Minibinder substitutions against a phage ABA sandwich domain

The site posed a problem of mixed chemistry. Its strands offered aliphatic side chains, small glycines and backbone groups available for hydrogen bonding, but charged residues lay among and around them. A binder had to cover the nonpolar surface without leaving those polar groups short of partners. The target was a phage ABA sandwich domain-containing protein from Burkholderiaceae, possibly one domain of it, and the binder had 69 residues.

Target sequence: MSILETNVIDVIGVDPEKGIARLGISDHLEWGVGEVEHLNLLQDKINSYLRFLESGEIYDHYPDARHCQCEIELIAKYPLPQNAIDFVSKAKKIIADAGFGLSYKIVGRGN

Starting binder: DEEEELEFFLNFFRRFAEENGPEDALELFRMFFGSGESDGLPFYINGRYRRLESRSPSEIEEILEEALR

Structure prediction before any mutation:
Amino acid sequence: MSILETNVIDVIGVDPEKGIARLGISDHLEWGVGEVEHLNLLQDKINSYLRFLESGEIYDHYPDARHCQCEIELIAKYPLPQNAIDFVSKAKKIIADAGFGLSYKIVGRGN
Amino acid sequence: DEEEELEFFLNFFRRFAEENGPEDALELFRMFFGSGESDGLPFYINGRYRRLESRSPSEIEEILEEALR
Repeated sequence: MSILETNVIDVIGVDPEKGIARLGISDHLEWGVGEVEHLNLLQDKINSYLRFLESGEIYDHYPDARHCQCEIELIAKYPLPQNAIDFVSKAKKIIADAGFGLSYKIVGRGN
Repeated sequence: DEEEELEFFLNFFRRFAEENGPEDALELFRMFFGSGESDGLPFYINGRYRRLESRSPSEIEEILEEALR
């Protein structure tokens, strides 16, 4: 359900018309005092998502995803501090080398 | 059955809306599922591989907007 369950994929949507499959990480945690622990959770969660993508399990259940770009999307309730932005940028490069995308979006600002 | 699948799908977004607001829940839906007119919406939530068979993403978006009122 969330970033606290690092071995769980929170949500997947497949849009074959746009050629995109998105895997969402739901990050509801504030940063601040717990920033280091929060970054560790994010790292573990993203690593689990990459392992899931590399396993090919998604294609066994959703064959149409074979023709899609698979992208990990971090859905964050709170703005990312610089250390988290730097981490995501670095992870994005590693994930791109594996053939997948990584990006983030901050929610709760546009109410 | 399909109505049970739809309710499961809607409940995920209701919970998201409770934490983040209904407009952000709709934005999440549009991001992950789009607004296509072709029937069928595959989805994965909390370890479950599911599919809404008889409705398009556009139809489901309308249903979700009503459910989040």

All structures were models, and every binding outcome was a prediction drawn from them rather than a measurement. A script chose the substitutions, and each mutant was made from and compared with the baseline, the best design up to that point.

Mutant 1. M31I/G47Y lowered predicted affinity sharply. In the baseline, M31 in the binder's second helix lay against target R22, E73 and K105, with a backbone hydrogen bond to R22, while the loop residue G47 grazed target I9. The mutant could not be placed reliably on the target. A branched side chain in the helix or a large ring in place of a flexible glycine could each have been responsible.

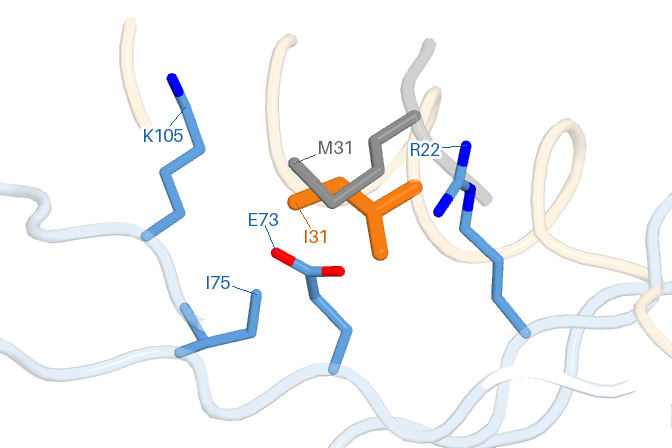
M31I, with the mutant laid onto the earlier pose, showing the old side chain in gray, the new one in orange and target R22, E73, I75 and K105 in blue. The close-ups each come from a single predicted structure, whose polar contacts are dashed; the description keeps to bonds found in a majority of the models.

Mutant 2. Under E23Q, predicted affinity held steady. Neither glutamate nor glutamine at this second-helix position made a lasting contact with the target, which probably explained why the charge was dispensable. The baseline stayed.

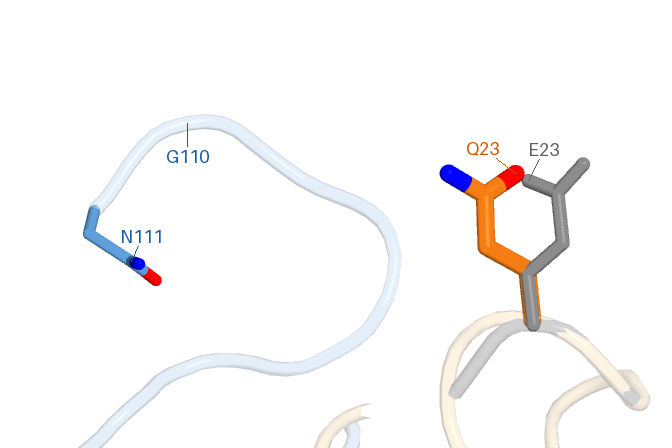
E23Q, with target G110 and N111.

Mutant 3. D24E/M31G was predicted to be on par with the baseline and was not kept. Binder E24 still touched target V107, but lost the hydrogen bond that aspartate had made to the backbone of target G108. G31 retained only the backbone bond to target R22, and binder E27 no longer rested against target K105. Methionine's side chain apparently contributed little, unless E24 compensated for its loss.

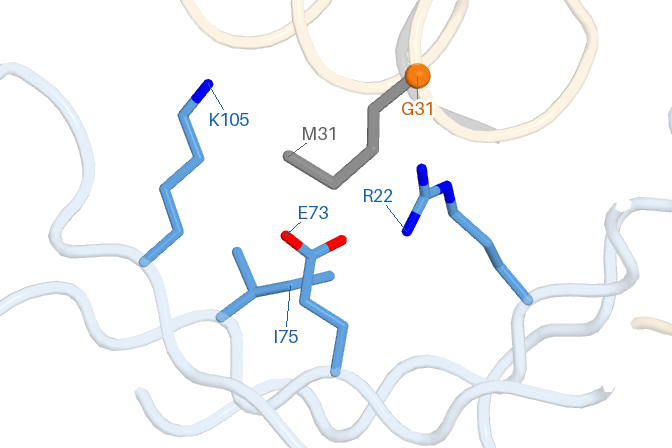
M31G, with target R22, E73, I75 and K105.

Mutant 4. R15E/M31F raised predicted affinity and became the baseline. In the first helix, R15 had only brushed target M1, and E15 had no persistent partner. F31 kept methionine's backbone bond and its contacts with target R22, E73 and K105, while binder Y44 gained contact with target H61. A flat ring may have suited the long stems of those charged side chains, although its effect was not separated from the charge reversal at position 15.

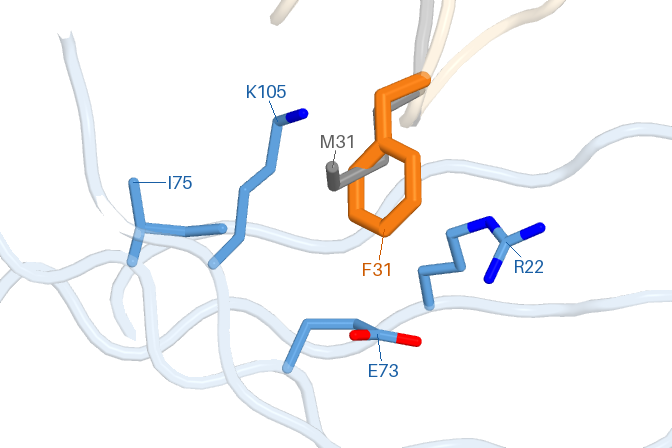
M31F, with target R22, E73, I75 and K105.

Mutant 5. Under E19D, predicted affinity stayed about level, so the baseline was retained. E19, in the binder's first helix, had formed a salt bridge with target K77, which the shorter aspartate hardly reached. That ion pair seemed to be worth little in this baseline.

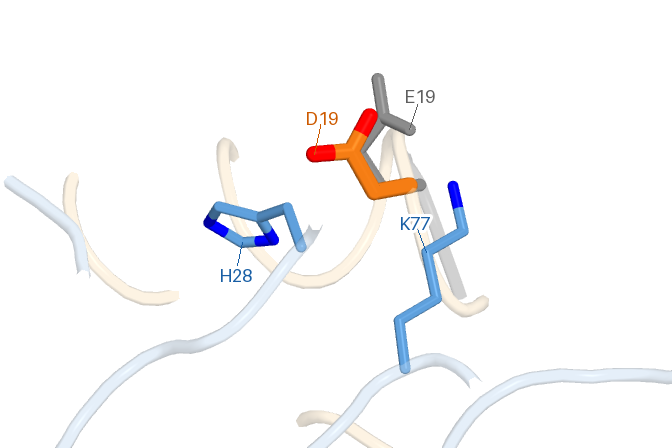
E19D, with target H28 and K77.

Mutant 6. G34P gave a better predicted binder and was carried forward. Glycine, in the loop after the second helix, had only skimmed target D15, whereas proline settled against it. Binder E19 gained contact with target H28 and a backbone hydrogen bond to K77, and binder F32 traded target G13 for L23. Proline restricts the backbone, so it may have steadied the loop as well as adding contact surface.

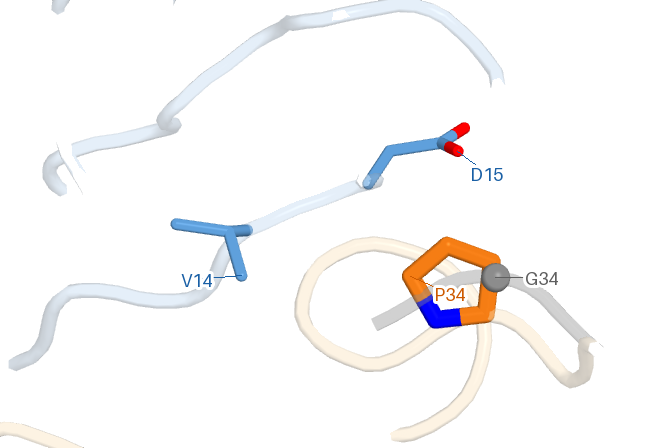
G34P, with target V14 and D15.

Mutant 7. E19F/P34V reduced predicted affinity and was dropped. F19 kept the contact with target H28 and the backbone bond to K77, but could not form the salt bridge. V34 lost proline's contact with target D15, and binder P42, Y49 and R51 all let go of target D64. Either substitution could have contributed, with the loss at position 34 fitting the earlier benefit of proline.

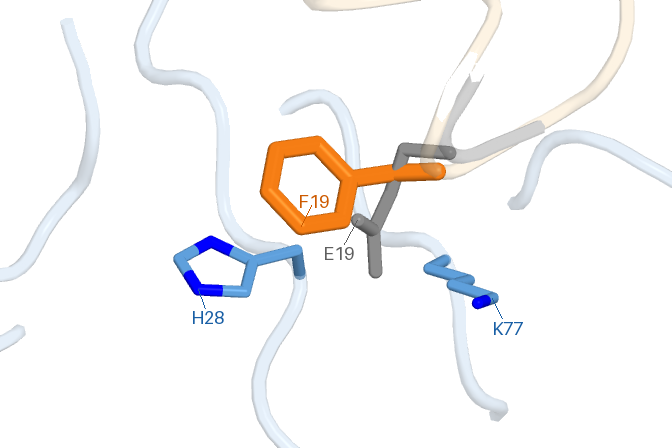
E19F, with target H28 and K77.

Mutant 8. Under F32T, predicted affinity fell steeply. F32, in the binder's second helix, had covered target V11, R22, L23, G24 and I75, whereas threonine reached only V11 and I12. Binder F16 also lost target I75, and E19 lost target H28 and its salt bridge. The ring probably filled the space above the target's small G24 and anchored the binder's helices, a job for which threonine was too short and polar.

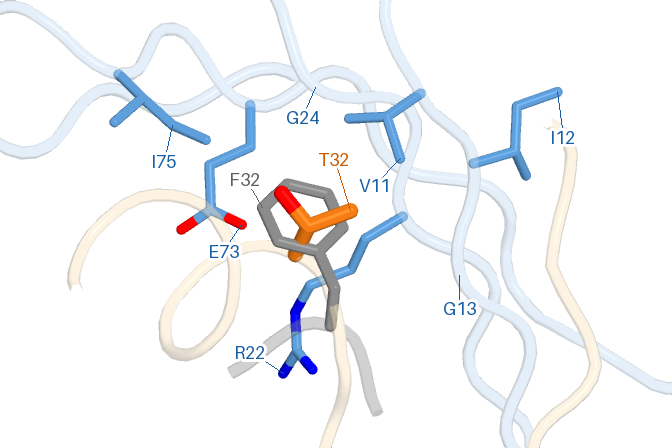
F32T, with target V11, I12, G13, R22, G24, E73 and I75.

Mutant 9. F31Y looked equivalent to the baseline in predicted affinity and was not adopted. Tyrosine preserved phenylalanine's contacts and added hydrogen bonds to target R22 and E73. At such a polar spot, these bonds may simply have replaced ones to water, leaving no net gain.

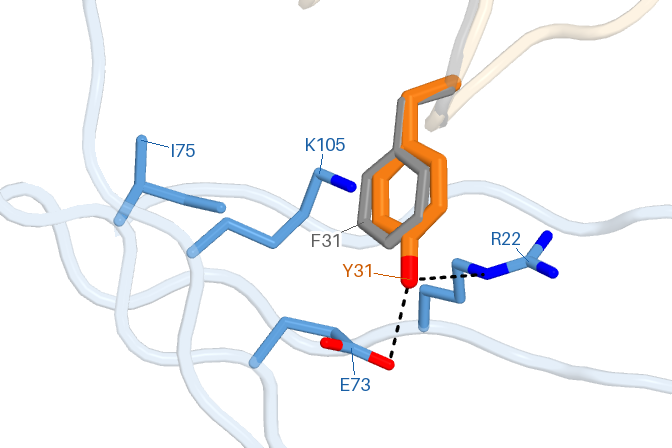
F31Y, with target R22, E73, I75 and K105.

Mutant 10. E19D/F43V caused a large drop in predicted affinity. D19 formed a salt bridge with target K77 this time, but lost the backbone bond to it and the contact with target H28. In the binder's first strand, F43 had only grazed target I12 and Y62, and V43 made a backbone bond to Y62. Binder D24 lost target V107, and Y49 lost target D64. Since E19D alone had been neutral in an earlier baseline, F43V was the likelier cause, perhaps because the ring supported the binder's own fold.

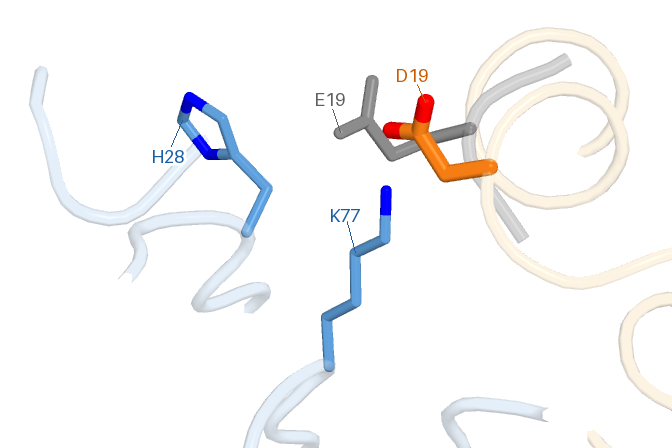
E19D, with target H28 and K77.

Mutant 11. Under F32H/G47V, predicted affinity went far down. No dependable bound arrangement emerged to replace the baseline's, in which F32 covered the patch around target V11 and I75, and G47 just reached target I9. A polar histidine plausibly suited that patch poorly. However, both mutants that replaced G47 had now failed to dock convincingly, so the loop may also have needed glycine.

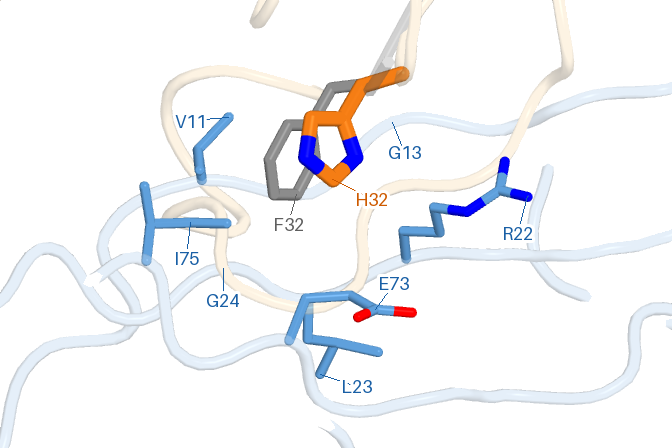
F32H, with the mutant laid onto the earlier pose, and target V11, G13, R22, L23, G24, E73 and I75.

Mutant 12. F31L/N46D made a poorer predicted binder than the baseline. L31 touched only target R22, giving up E73, K105 and the backbone bond. In the loop after the binder's first strand, D46 kept asparagine's backbone bonds to target I9 and D10, but lost V8 and brought a negative charge close to D10. Repulsion and reduced coverage were both plausible costs, and the paired change could not distinguish them.

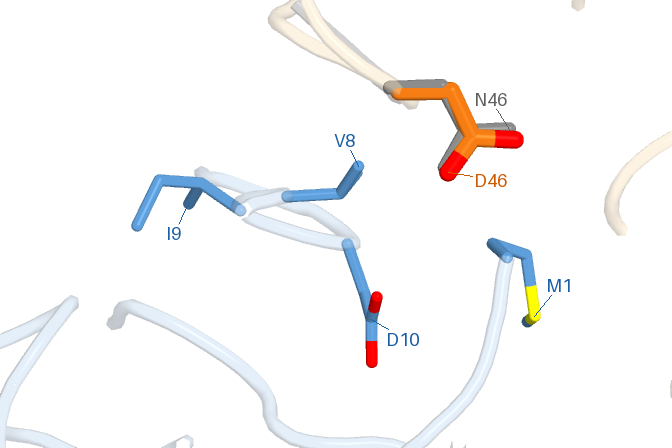
N46D, with target M1, V8, I9 and D10.

Mutant 13. F16W/E19D left predicted affinity essentially unchanged and was not kept. F16, in the first helix, had touched target I75, while tryptophan also spread over S26, H28, A76, K77 and V107. D19 retained only the salt bridge to K77. Binder F32, Y44 and N46 lost target L23, F52 and V8 respectively, so the larger ring's gains may have been offset elsewhere.

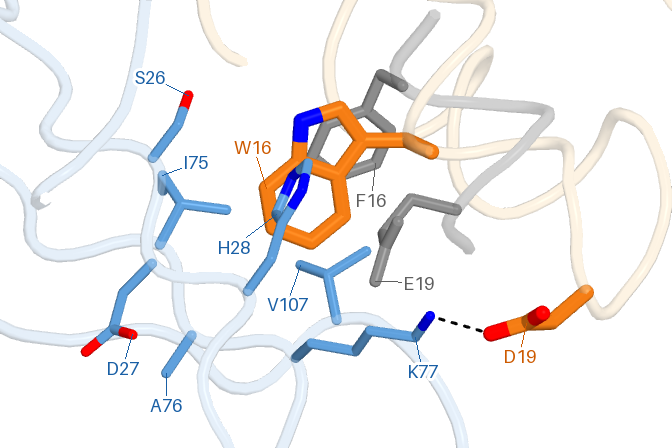
F16W/E19D, with target S26, H28, I75, A76, K77 and V107.

Mutant 14. Under Y49V, predicted affinity dropped a long way. Y49, in the binder's second strand, had lain along target H61, Y62 and P63 and hydrogen bonded to D64. Valine reached only H61, and binder P42 and R51 also lost target D64. This edge of the interface apparently needed the reach of a ring, and perhaps its polar tip.

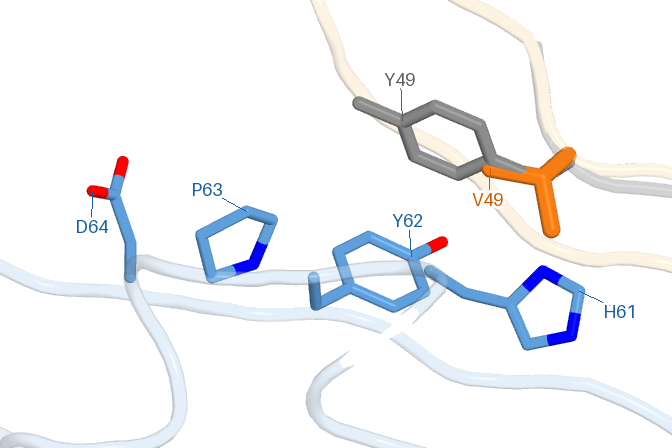
Y49V, with target H61, Y62, P63 and D64.

Mutant 15. F12L/Y44F was predicted to bind far more weakly than the baseline. F12, in the first helix, had rested on target M1 and V11, but leucine scarcely reached M1 and lost V11. In the first strand, F44 kept tyrosine's backbone pairing with target I12 and its contacts with I9 and Y62, while losing F52 and H61. Binder F16 also came away from target I75. Both substitutions thinned the packing, and neither could be blamed alone.

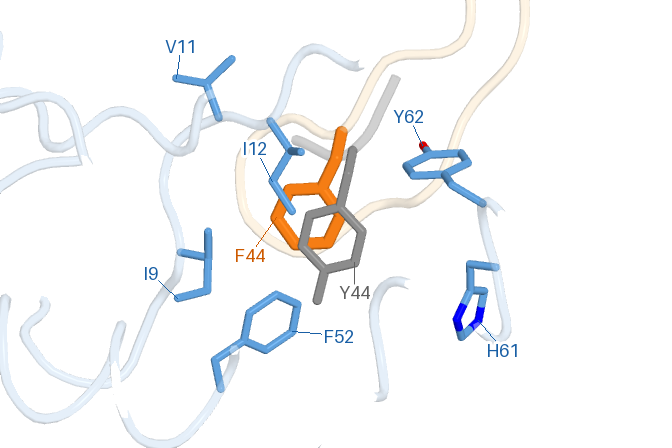
Y44F, with target I9, V11, I12, F52, H61 and Y62.

Mutant 16. D39P/E66R increased predicted affinity and became the baseline. Neither position, one in a loop and the other in the third helix, held a contact with the target before or after. Binder F43 and Y44 gained backbone bonds to target Y62 as P42 lost its own, and Y49 gained a hydrogen bond to target E57. The effect was presumably indirect, through loop stiffening or a less negative charge on the binder, but the contacts did not establish a cause.

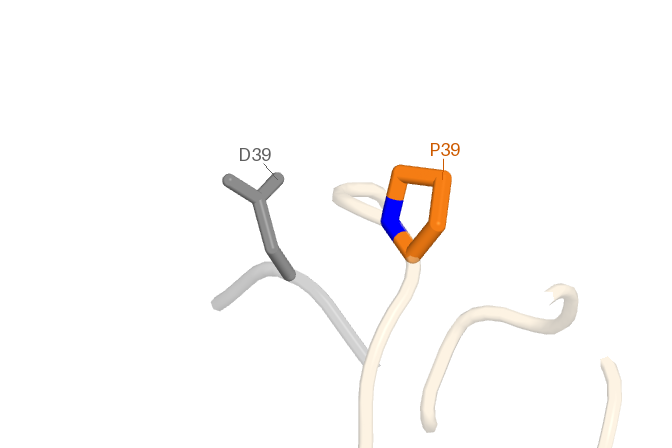
D39P, with the old binder laid onto the new pose and no target residue close enough to draw.

Mutant 17. Under E19F/R55L, predicted affinity went down, and the baseline stood. F19 again kept target H28 and the backbone bond to K77 while losing the salt bridge. Loop position 55 had no regular target partner with either residue. Binder F43 lost its bond to target Y62, and Y49 left target E57, although F12, F16 and Y44 each gained contact. Both mutants containing E19F fared worse, which suggested that an acid suited this position better than a ring, though E19F was never tested alone.

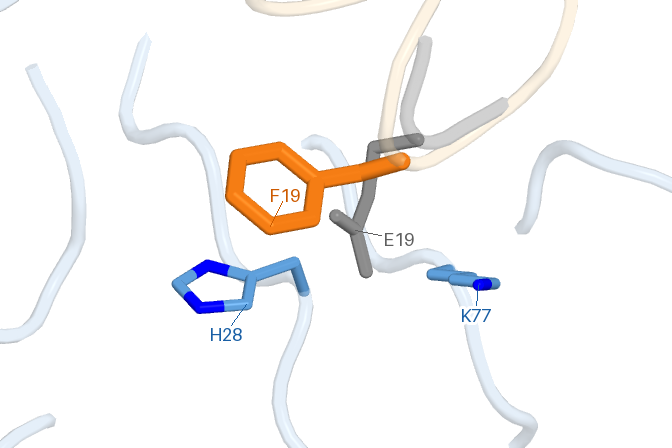
E19F, with target H28 and K77.

The best design overall was mutant 16, which carried R15E, M31F, G34P, D39P and E66R. It had a confidently modelled interface and was predicted to bind far better than the starting binder.

Final binder: DEEEELEFFLNFFREFAEENGPEDALELFRFFFPSGESPGLPFYINGRYRRLESRSPSEIEEILERALR

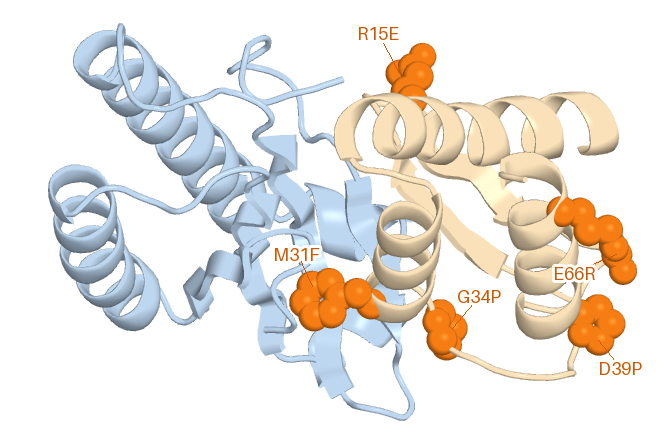
The final complex, with the target in pale blue, the binder in pale orange and the side chains that differ from the start as orange spheres.

The predictions favored two aromatic anchors on the binder: F32 over the patch formed by target V11, G24 and I75, and Y49 alongside target H61 and Y62. Small replacements at either position were very costly. Between them, binder Y44 and N46 paired with the backbone of target I9, D10 and I12, and proline at binder position 34 was preferred to glycine beside target D15. Less certainly, because the evidence came largely from paired substitutions, the models favored phenylalanine or tyrosine at binder position 31 against target R22, E73 and K105, an acid at position 19 near target K77, and retention of binder F12, F43, Y44, G47 and the P39/R66 pair. The changes to avoid were shrinking the anchoring rings, making position 32 polar and, probably, placing an acid beside target D10. Extra hydrogen bonds or a larger ring did not by themselves guarantee a predicted gain.